The binder, a nanobody, covers a surface of the antitoxin HicB where strands lie beside a helix, offering exposed backbone, a hydrophobic patch and an acidic rim.

Target sequence: MKTSQMPRTLHARAYRDTGKWWTIEIPELTSTGPNGSTIIAIGGAVALKDVDQAARDLAAVWLDVDNDEITVEVTVELPEAAATMWAEANENEEHSREAAAAAARLRREAVQTLKKSGLTQADVARALGLSAQRISQLSH

Starting nanobody: EVQLVESGGGLVQPGRSLTLSCAASGFISDIQASGWYRQAPGKQRELVAAISSRNTYYADSVKGRFTISRDNAKNSIYLQMNSLRPEDTALYYCAALERATQILYWGQGTQVTVSS

Here is the predicted structure of the unmutated complex.
């Protein structure tokens, strides 16, 4: 029976070079070349969705271990211009989520306020122009 | 000391097959992993396939077409390349990682050219 301990975790970089694939480097997996240089485990995947599995397969082959003995956390590195655009998009999406959460909170507070003033759930639904199901969702 | 020597490259038509071989000119006592890299002009070196005692790795671009195998008795590795395409044109390098020393040995490469 295997222990329930977490598998060994390695860290990989994935980036796109001039080819049509993603290059995967695992710096923790190193070796010495014949001239004394340090050489890092390098692999690849055609699609980004396959990078995590490819990194795990590369590490398992390199270390000569079973796949369940390792986990590889992959950091995707984009060209700087694309990375900047992506980071800005993520920030905007986070702001959008925050705004949506604030709106949801305010809608729940409005429903509760109306119910405290004596309106039934049906009254609230009519007043706000929403379905009874939607008012029920906002009441939880 | 130890040299890896690739062979089996050449000029072939699309759709044809080649078998690459890699043999060591010296003794490597225990190979932890071995494999094939390729590099086309103007491109990064790409790992094509690798093999260890229980695992194999294939680049997505070659899955289903290429097969790596190893003959431990001969300290040799092979790459069977089927359904070759022009984009497979590259210099193919053999590599082997010795467990005890953690030295990665490389060959000088064998050219594969796939062209009409």
């Amino acid at each position: 029976m295997k222990t329930s301990q977490m598998p060994r975790t390695l860290h990989a970089r994935a980036y796109r070079d001039t080819g049509k694939w993603w290059t995967i480097e695992i710096p923790e997996l190193t070796s010495t070349g014949p001239n004394g240089s340090t050489i890092i485990a390098i692999g690849g995947a055609v699609a980004l969705k396959d990078v995590d599995q490819a990194a795990r397969d590369l590490a398992a082959v390199w270390l000569d271990v079973d796949n369940d003995e390792i986990t590889v956390e992959v950091t995707v590195e984009l060209p700087e211009a694309a990375a900047t655009m992506w980071a800005e998009a993520n920030e905007n999406e986070e702001h959008s989520r925050e705004a949506a959460a604030a709106a949801a909170r305010l809608r729940r507070e409005a429903v509760q306020t109306l119910k405290k003033s004596g309106l039934t759930q049906a009254d609230v639904a009519r007043a706000l122009g929403l379905s009874a199901q939607r008012i029920s969702q906002l009441s939880h | 000391e130890v040299q890896l020597v690739e062979s089996g490259g050449g000029l072939v038509q699309p759709g044809r097959s080649l078998t690459l071989s890699c043999a060591a000119s010296g003794f490597i006592s225990d190979i932890q992993a071995s494999g094939w890299y390729r590099q086309a002009p103007g491109k990064q070196r790409e790992l094509v396939a690798a093999i260890s005692s229980r695992n194999t790795y294939y680049a997505d671009s070659v899955k289903g077409r290429f097969t790596i195998s190893r003959d431990n008795a001969k300290n040799s590795i092979y790459l069977q390349m089927n359904s070759l395409r022009p984009e497979d044109t590259a210099l193919y390098y053999c590599a082997a990682l010795e467990r005890a020393t953690q030295i990665l040995y490389w060959g000088q490469g064998t050219q594969v050219t796939v062209s009409s």

Every structure and outcome here reflects a computed view of the interface, with nothing measured in a laboratory. Numbering is sequential along each chain, not an antibody scheme, and residues are the binder's unless marked as the target's. Each variant is built on the best design so far, called the template, and its changes carry forward only if it becomes the new template.

## Variant 1

In CDR3, Gln102 grazes target Ser31 and Thr32, while Leu104 pairs backbones with target Thr32 and rests on target Ile39. With Q102R and L104F, is predicted binding tighter or looser?

Result: Neither; it is about the same, and the template stays. Arg102 hydrogen-bonds to the backbone of target Thr30 and Thr32, and Phe104 adds packing against target Ser31 and Trp62, without evident benefit.

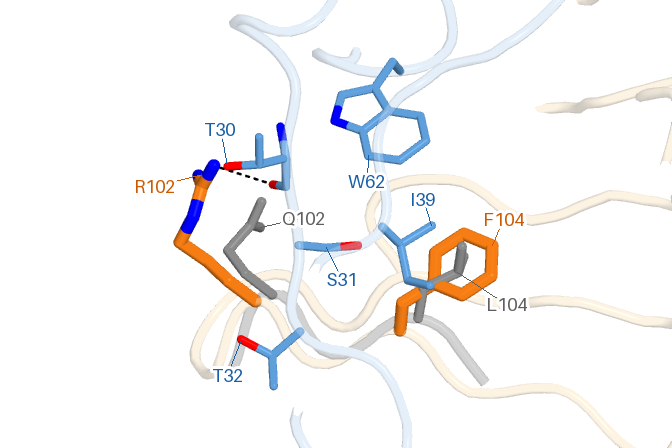
Q102R and L104F by target Ser31, Thr32 and Trp62, with old side chains gray, new ones orange and target residues blue. Throughout, dashed lines are the polar contacts of just the one model drawn; a bond that most other predictions lack is treated as absent in the text.

## Variant 2

Ala33 in CDR1 scarcely reaches target Val61 and Trp62; Leu104 meets target Thr32 and Ile39. Do A33Y and L104E enhance predicted binding?

Result: Yes, and this becomes the template. Tyr33 packs against target Trp62, and Glu104 trades leucine's contacts for a hydrogen bond to target Ser31. Better filling of the hydrophobic patch, a polar partner for the serine, or both may account for the gain.

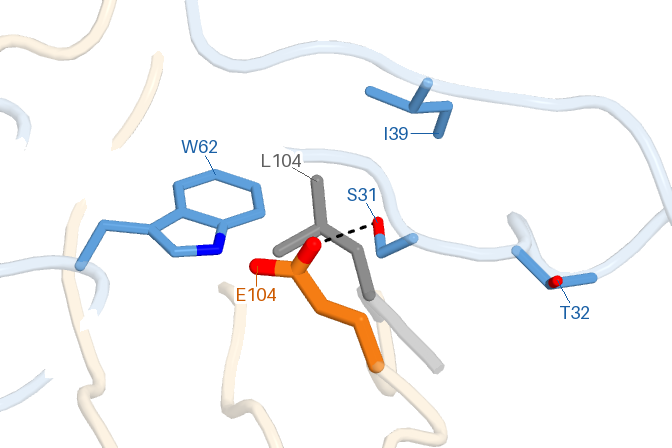
L104E among target Ser31, Thr32, Ile39 and Trp62.

## Variant 3

Gln32 in CDR1 hydrogen-bonds to target Trp62's backbone and touches target Leu63; Tyr33 leans on that tryptophan. Is modelled binding stronger or weaker with Q32M and Y33L?

Result: Much weaker, with no reliable placement of the binder. Methionine lacks the hydrogen-bonding amide and leucine the aromatic ring; either loss could matter.

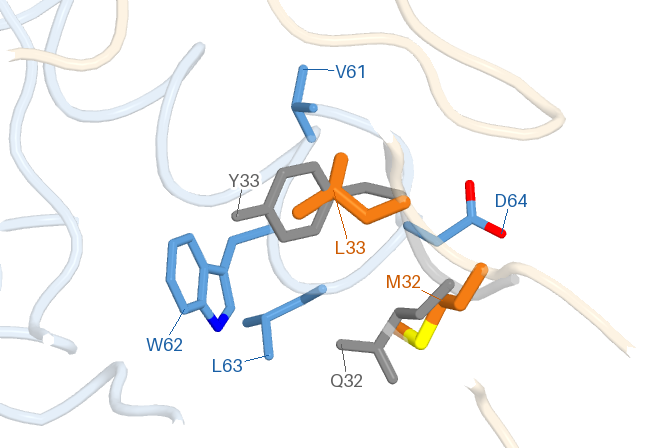
Q32M and Y33L near target Trp62 and Leu63.

## Variant 4

Asn55 in CDR2 hydrogen-bonds to the backbone of target Ala60 and Val65. Arg99 in CDR3 forms a salt bridge with target Asp64. Which way does predicted affinity move with N55D and R99K?

Result: Sharply downward, and the binding geometry is uncertain. Aspartate may be repelled by the acidic rim, or the shorter lysine may bridge less well.

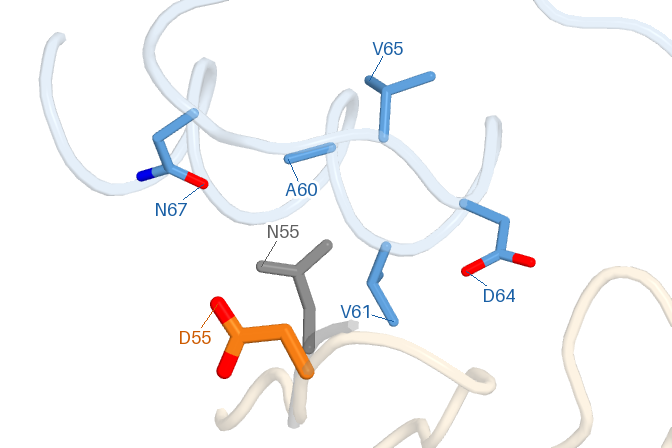
N55D near target Ala60, Asp64 and Val65.

## Variant 5

Asn55 also nestles against target Ala60 and Val61, while Glu104 bonds to target Ser31. Should N55Y with E104Y be expected to bind more tightly or more loosely?

Result: Far more loosely, by prediction. Tyr55 spreads onto target Val65 and Asp66, exchanging asparagine's backbone bonds for one to target Asn67. Tyr104 contacts target Ser31 and Trp62, and framework Leu47 loses its backbone pairing with target Ile42. The added bulk may shift the binder.

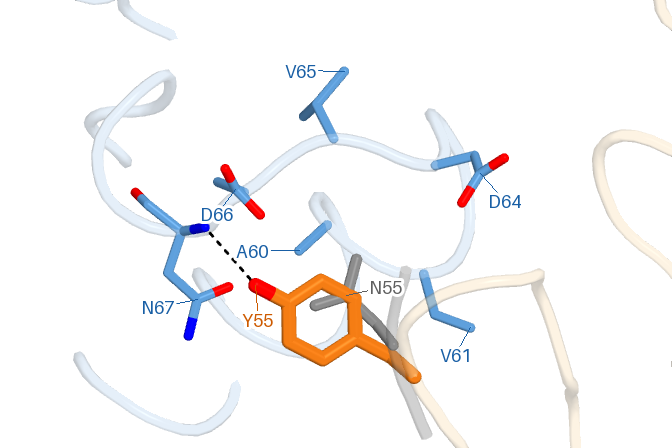
N55Y beside target Ala60, Val65, Asp66 and Asn67.

## Variant 6

In CDR2, Ala50 touches target Val61, and Tyr57 lies across target Asp57, Leu58 and Val61. Is computed binding enhanced by A50V and Y57D?

Result: No, greatly diminished, and no dependable complex emerges. Y57D replaces a packing ring with a negative charge near a target aspartate, a plausible cost, though valine could also crowd the helix.

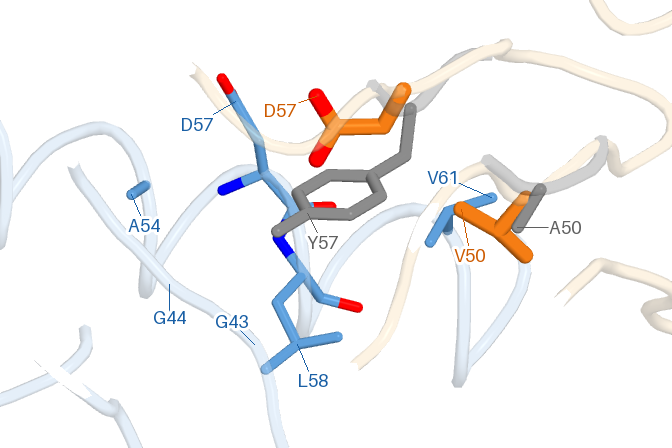
A50V and Y57D, laid onto the template's pose, near target Asp57, Leu58 and Val61.

## Variant 7

Gln32 bonds to target Trp62's backbone, and Arg54 in CDR2 forms salt bridges with target Asp66 and Glu69. Stronger or weaker: which describes predicted binding with Q32H and R54H?

Result: Much weaker, with the binder's position unresolved. Mostly uncharged, histidine probably cannot replace arginine at the acidic rim, but Q32H may contribute too.

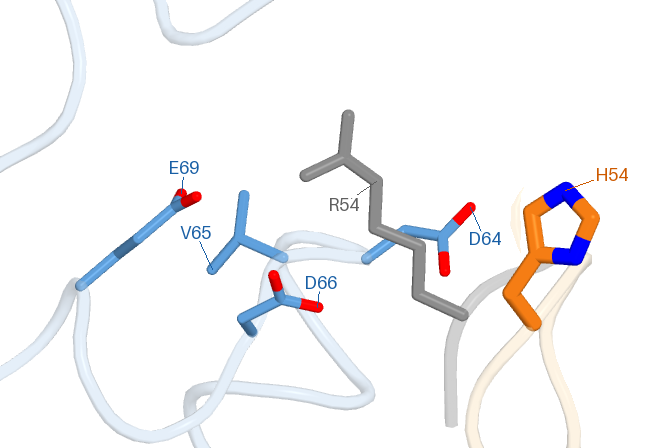
R54H near target Asp64, Asp66 and Glu69.

## Variant 8

Gln32 meets target Trp62 and Leu63, and Glu104 meets target Ser31. Where does modelled affinity go with Q32W and E104Y?

Result: Steeply downward, leaving no trustworthy contacts to read. Both changes replace flexible polar side chains with large rings, which may fit poorly.

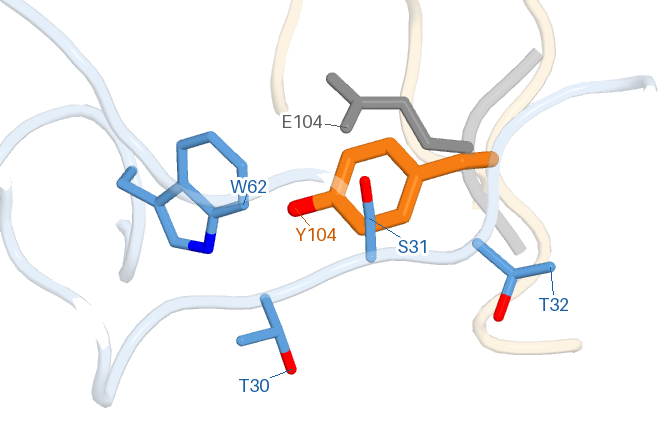
E104Y, laid onto the template's pose, near target Ser31 and Trp62.

## Variant 9

Tyr33 rests against target Trp62. Does Y33L alone tighten or loosen predicted binding?

Result: It loosens it. Leu33 touches target Val61 and Trp62, but a ring probably suits the tryptophan better. The drop is smaller than in variant 3, suggesting that Q32M adds harm there.

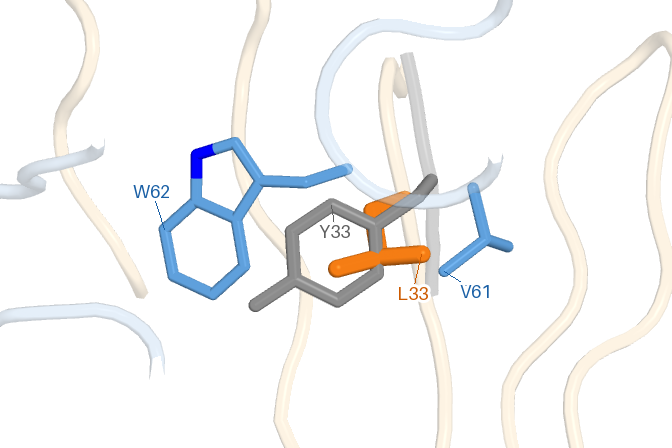
Y33L beside target Val61 and Trp62.

## Variant 10

Ser52 in CDR2 sits against target Asp64 and hydrogen-bonds to it. Does S52L enhance expected binding?

Result: No, it is greatly diminished, and the binder cannot be placed with confidence. Leucine has no hydroxyl to offer the aspartate and is probably too bulky here.

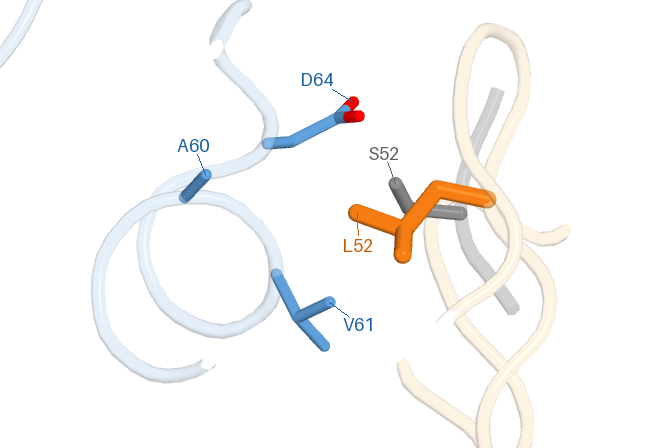
S52L near target Ala60, Val61 and Asp64.

## Variant 11

Asn55 bonds to the backbone of target Ala60 and Val65. Is predicted binding stronger or weaker with N55S?

Result: Stronger, making this the template. Ser55 keeps those bonds and adds one to target Val61's backbone, although Leu47 loses its pairing with target Ile42. A compact hydroxyl seems to suit the end of the helix.

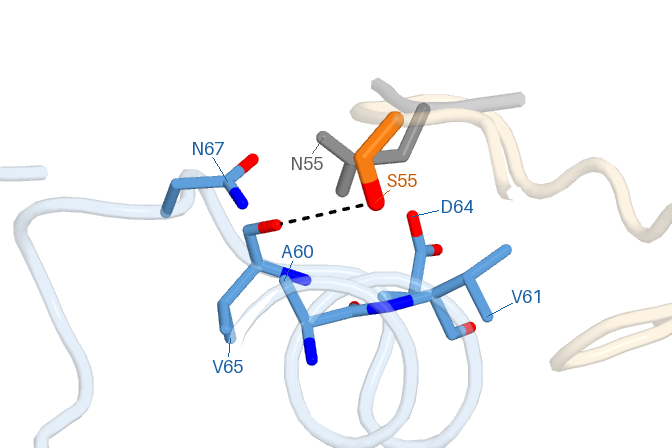
N55S beside target Ala60, Val61 and Val65.

## Variant 12

Gln32 still hydrogen-bonds to target Trp62's backbone. In which direction does Q32Y move computed affinity?

Result: Downward. Tyr32 keeps that bond and touches target Asp64, but CDR2's contacts rearrange: Ser55 loses its bonds to target Ala60 and Val61, while Ser52 gains one to that valine. Why this costs binding in the prediction is unclear.

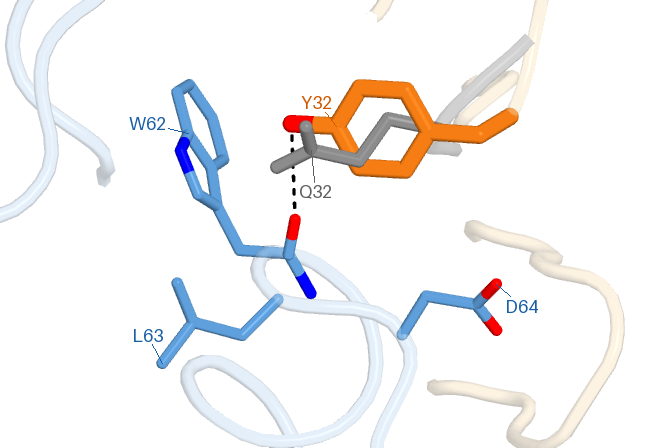
Q32Y beside target Trp62, Leu63 and Asp64.

## Variant 13

Ser55 bonds to the backbone of target Ala60, Val61 and Val65. Is S55K predicted to bind more tightly or more loosely?

Result: More loosely. Lys55 gains a salt bridge with target Asp57 and a hydrogen bond to target Asn67, but gives up serine's backbone bonds. A close fit to the backbone apparently outweighs charge pairing here.

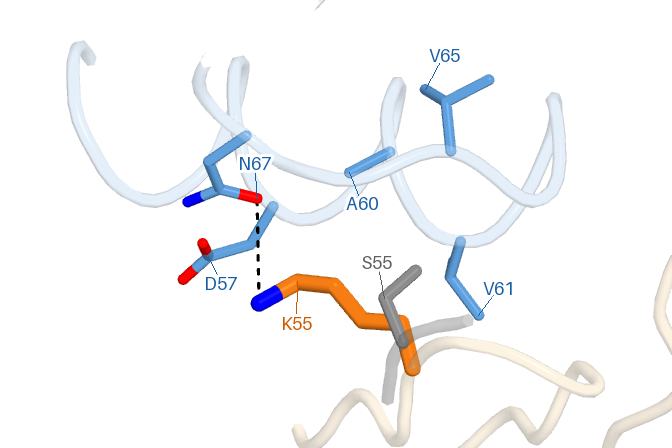
S55K among target Asp57, Ala60, Val61 and Asn67.

## Variant 14

In CDR3, Leu97 contacts target Trp62, and Ile103 just brushes target Thr32. Is modelled binding enhanced by L97I and I103R?

Result: Yes, and both changes enter the template. Ile97 reaches target Ser31 as well as Trp62, Glu104 gains packing against target Ile39, and Arg103 only skims target Thr32 and Pro34. CDR2's hydrogen bonds rearrange as in variant 12. CDR3 may sit better, though neither change can be credited alone.

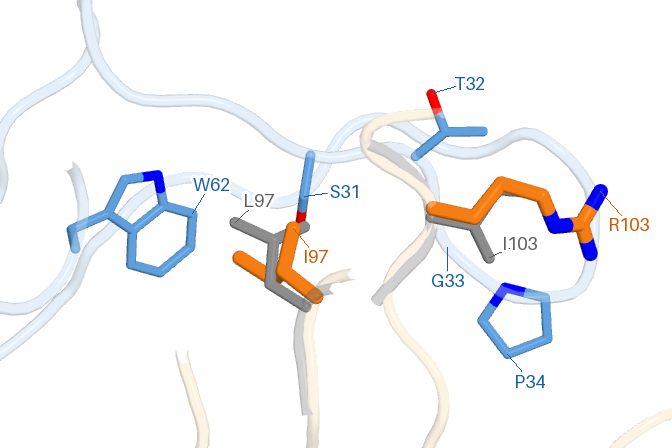
L97I and I103R near target Ser31, Thr32, Pro34 and Trp62.

## Variant 15

Arg54 pairs with target Asp66 and Glu69; Glu104 engages target Ser31, Thr32 and Ile39. Do R54E and E104R make expected binding stronger or weaker?

Result: Far weaker, with no convincing docked arrangement. Glu54 would probably be repelled by the acidic rim, and Arg104 may also disturb the strand contacts.

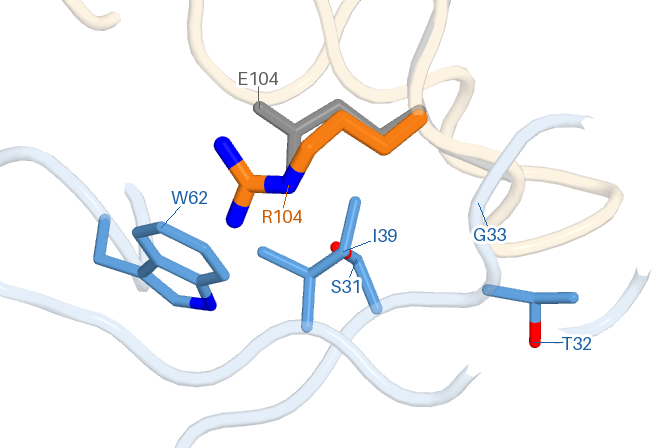
E104R, laid onto the template's pose, near target Ser31, Thr32 and Ile39.

## Variant 16

Ser53 in CDR2 hydrogen-bonds to target Asp64 through both backbone and side chain. Which way does S53R move predicted affinity?

Result: It hardly moves, so the template stands. Arg53 keeps only the backbone bond, and framework Gln44 loses a hydrogen bond to target Asp17. The serine hydroxyl appears replaceable.

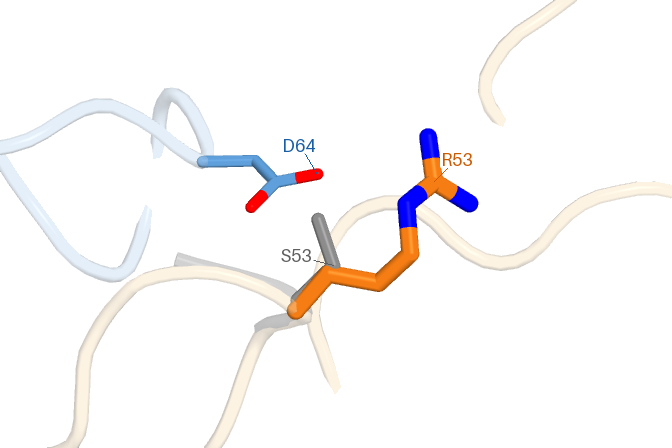
S53R beside target Asp64.

## What the predictions favor

The best design is variant 14, carrying A33Y, N55S, L97I, I103R and L104E. It is predicted to bind far better than the starting nanobody, with moderate confidence in its interface.

Final sequence: EVQLVESGGGLVQPGRSLTLSCAASGFISDIQYSGWYRQAPGKQRELVAAISSRSTYYADSVKGRFTISRDNAKNSIYLQMNSLRPEDTALYYCAAIERATQREYWGQGTQVTVSS

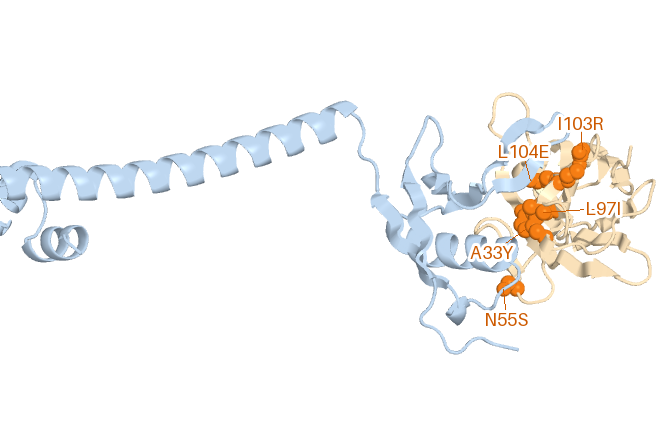
The final complex, with the target pale blue, the binder pale orange and side chains that differ from the start as orange spheres.

The predictions favor covering target Val61 and Trp62 with hydrophobic side chains. An aromatic ring beats leucine at binder position 33, and Ala50, Tyr57 and Ile97 complete the cover. At the helix end, they favor small hydrogen-bond donors: Ser52 for target Asp64 and Ser55 for the target backbone. Gln32 fares better than tyrosine beside target Trp62, while position 53 tolerates arginine.

Paired changes give less certain support for keeping Arg54 and Arg99 against the acidic rim, and for Glu104 beside target Ser31. The predictions argue against bulk at binder positions 32, 52 and 55 and, more tentatively, against negative charge at 54, 55 and 57.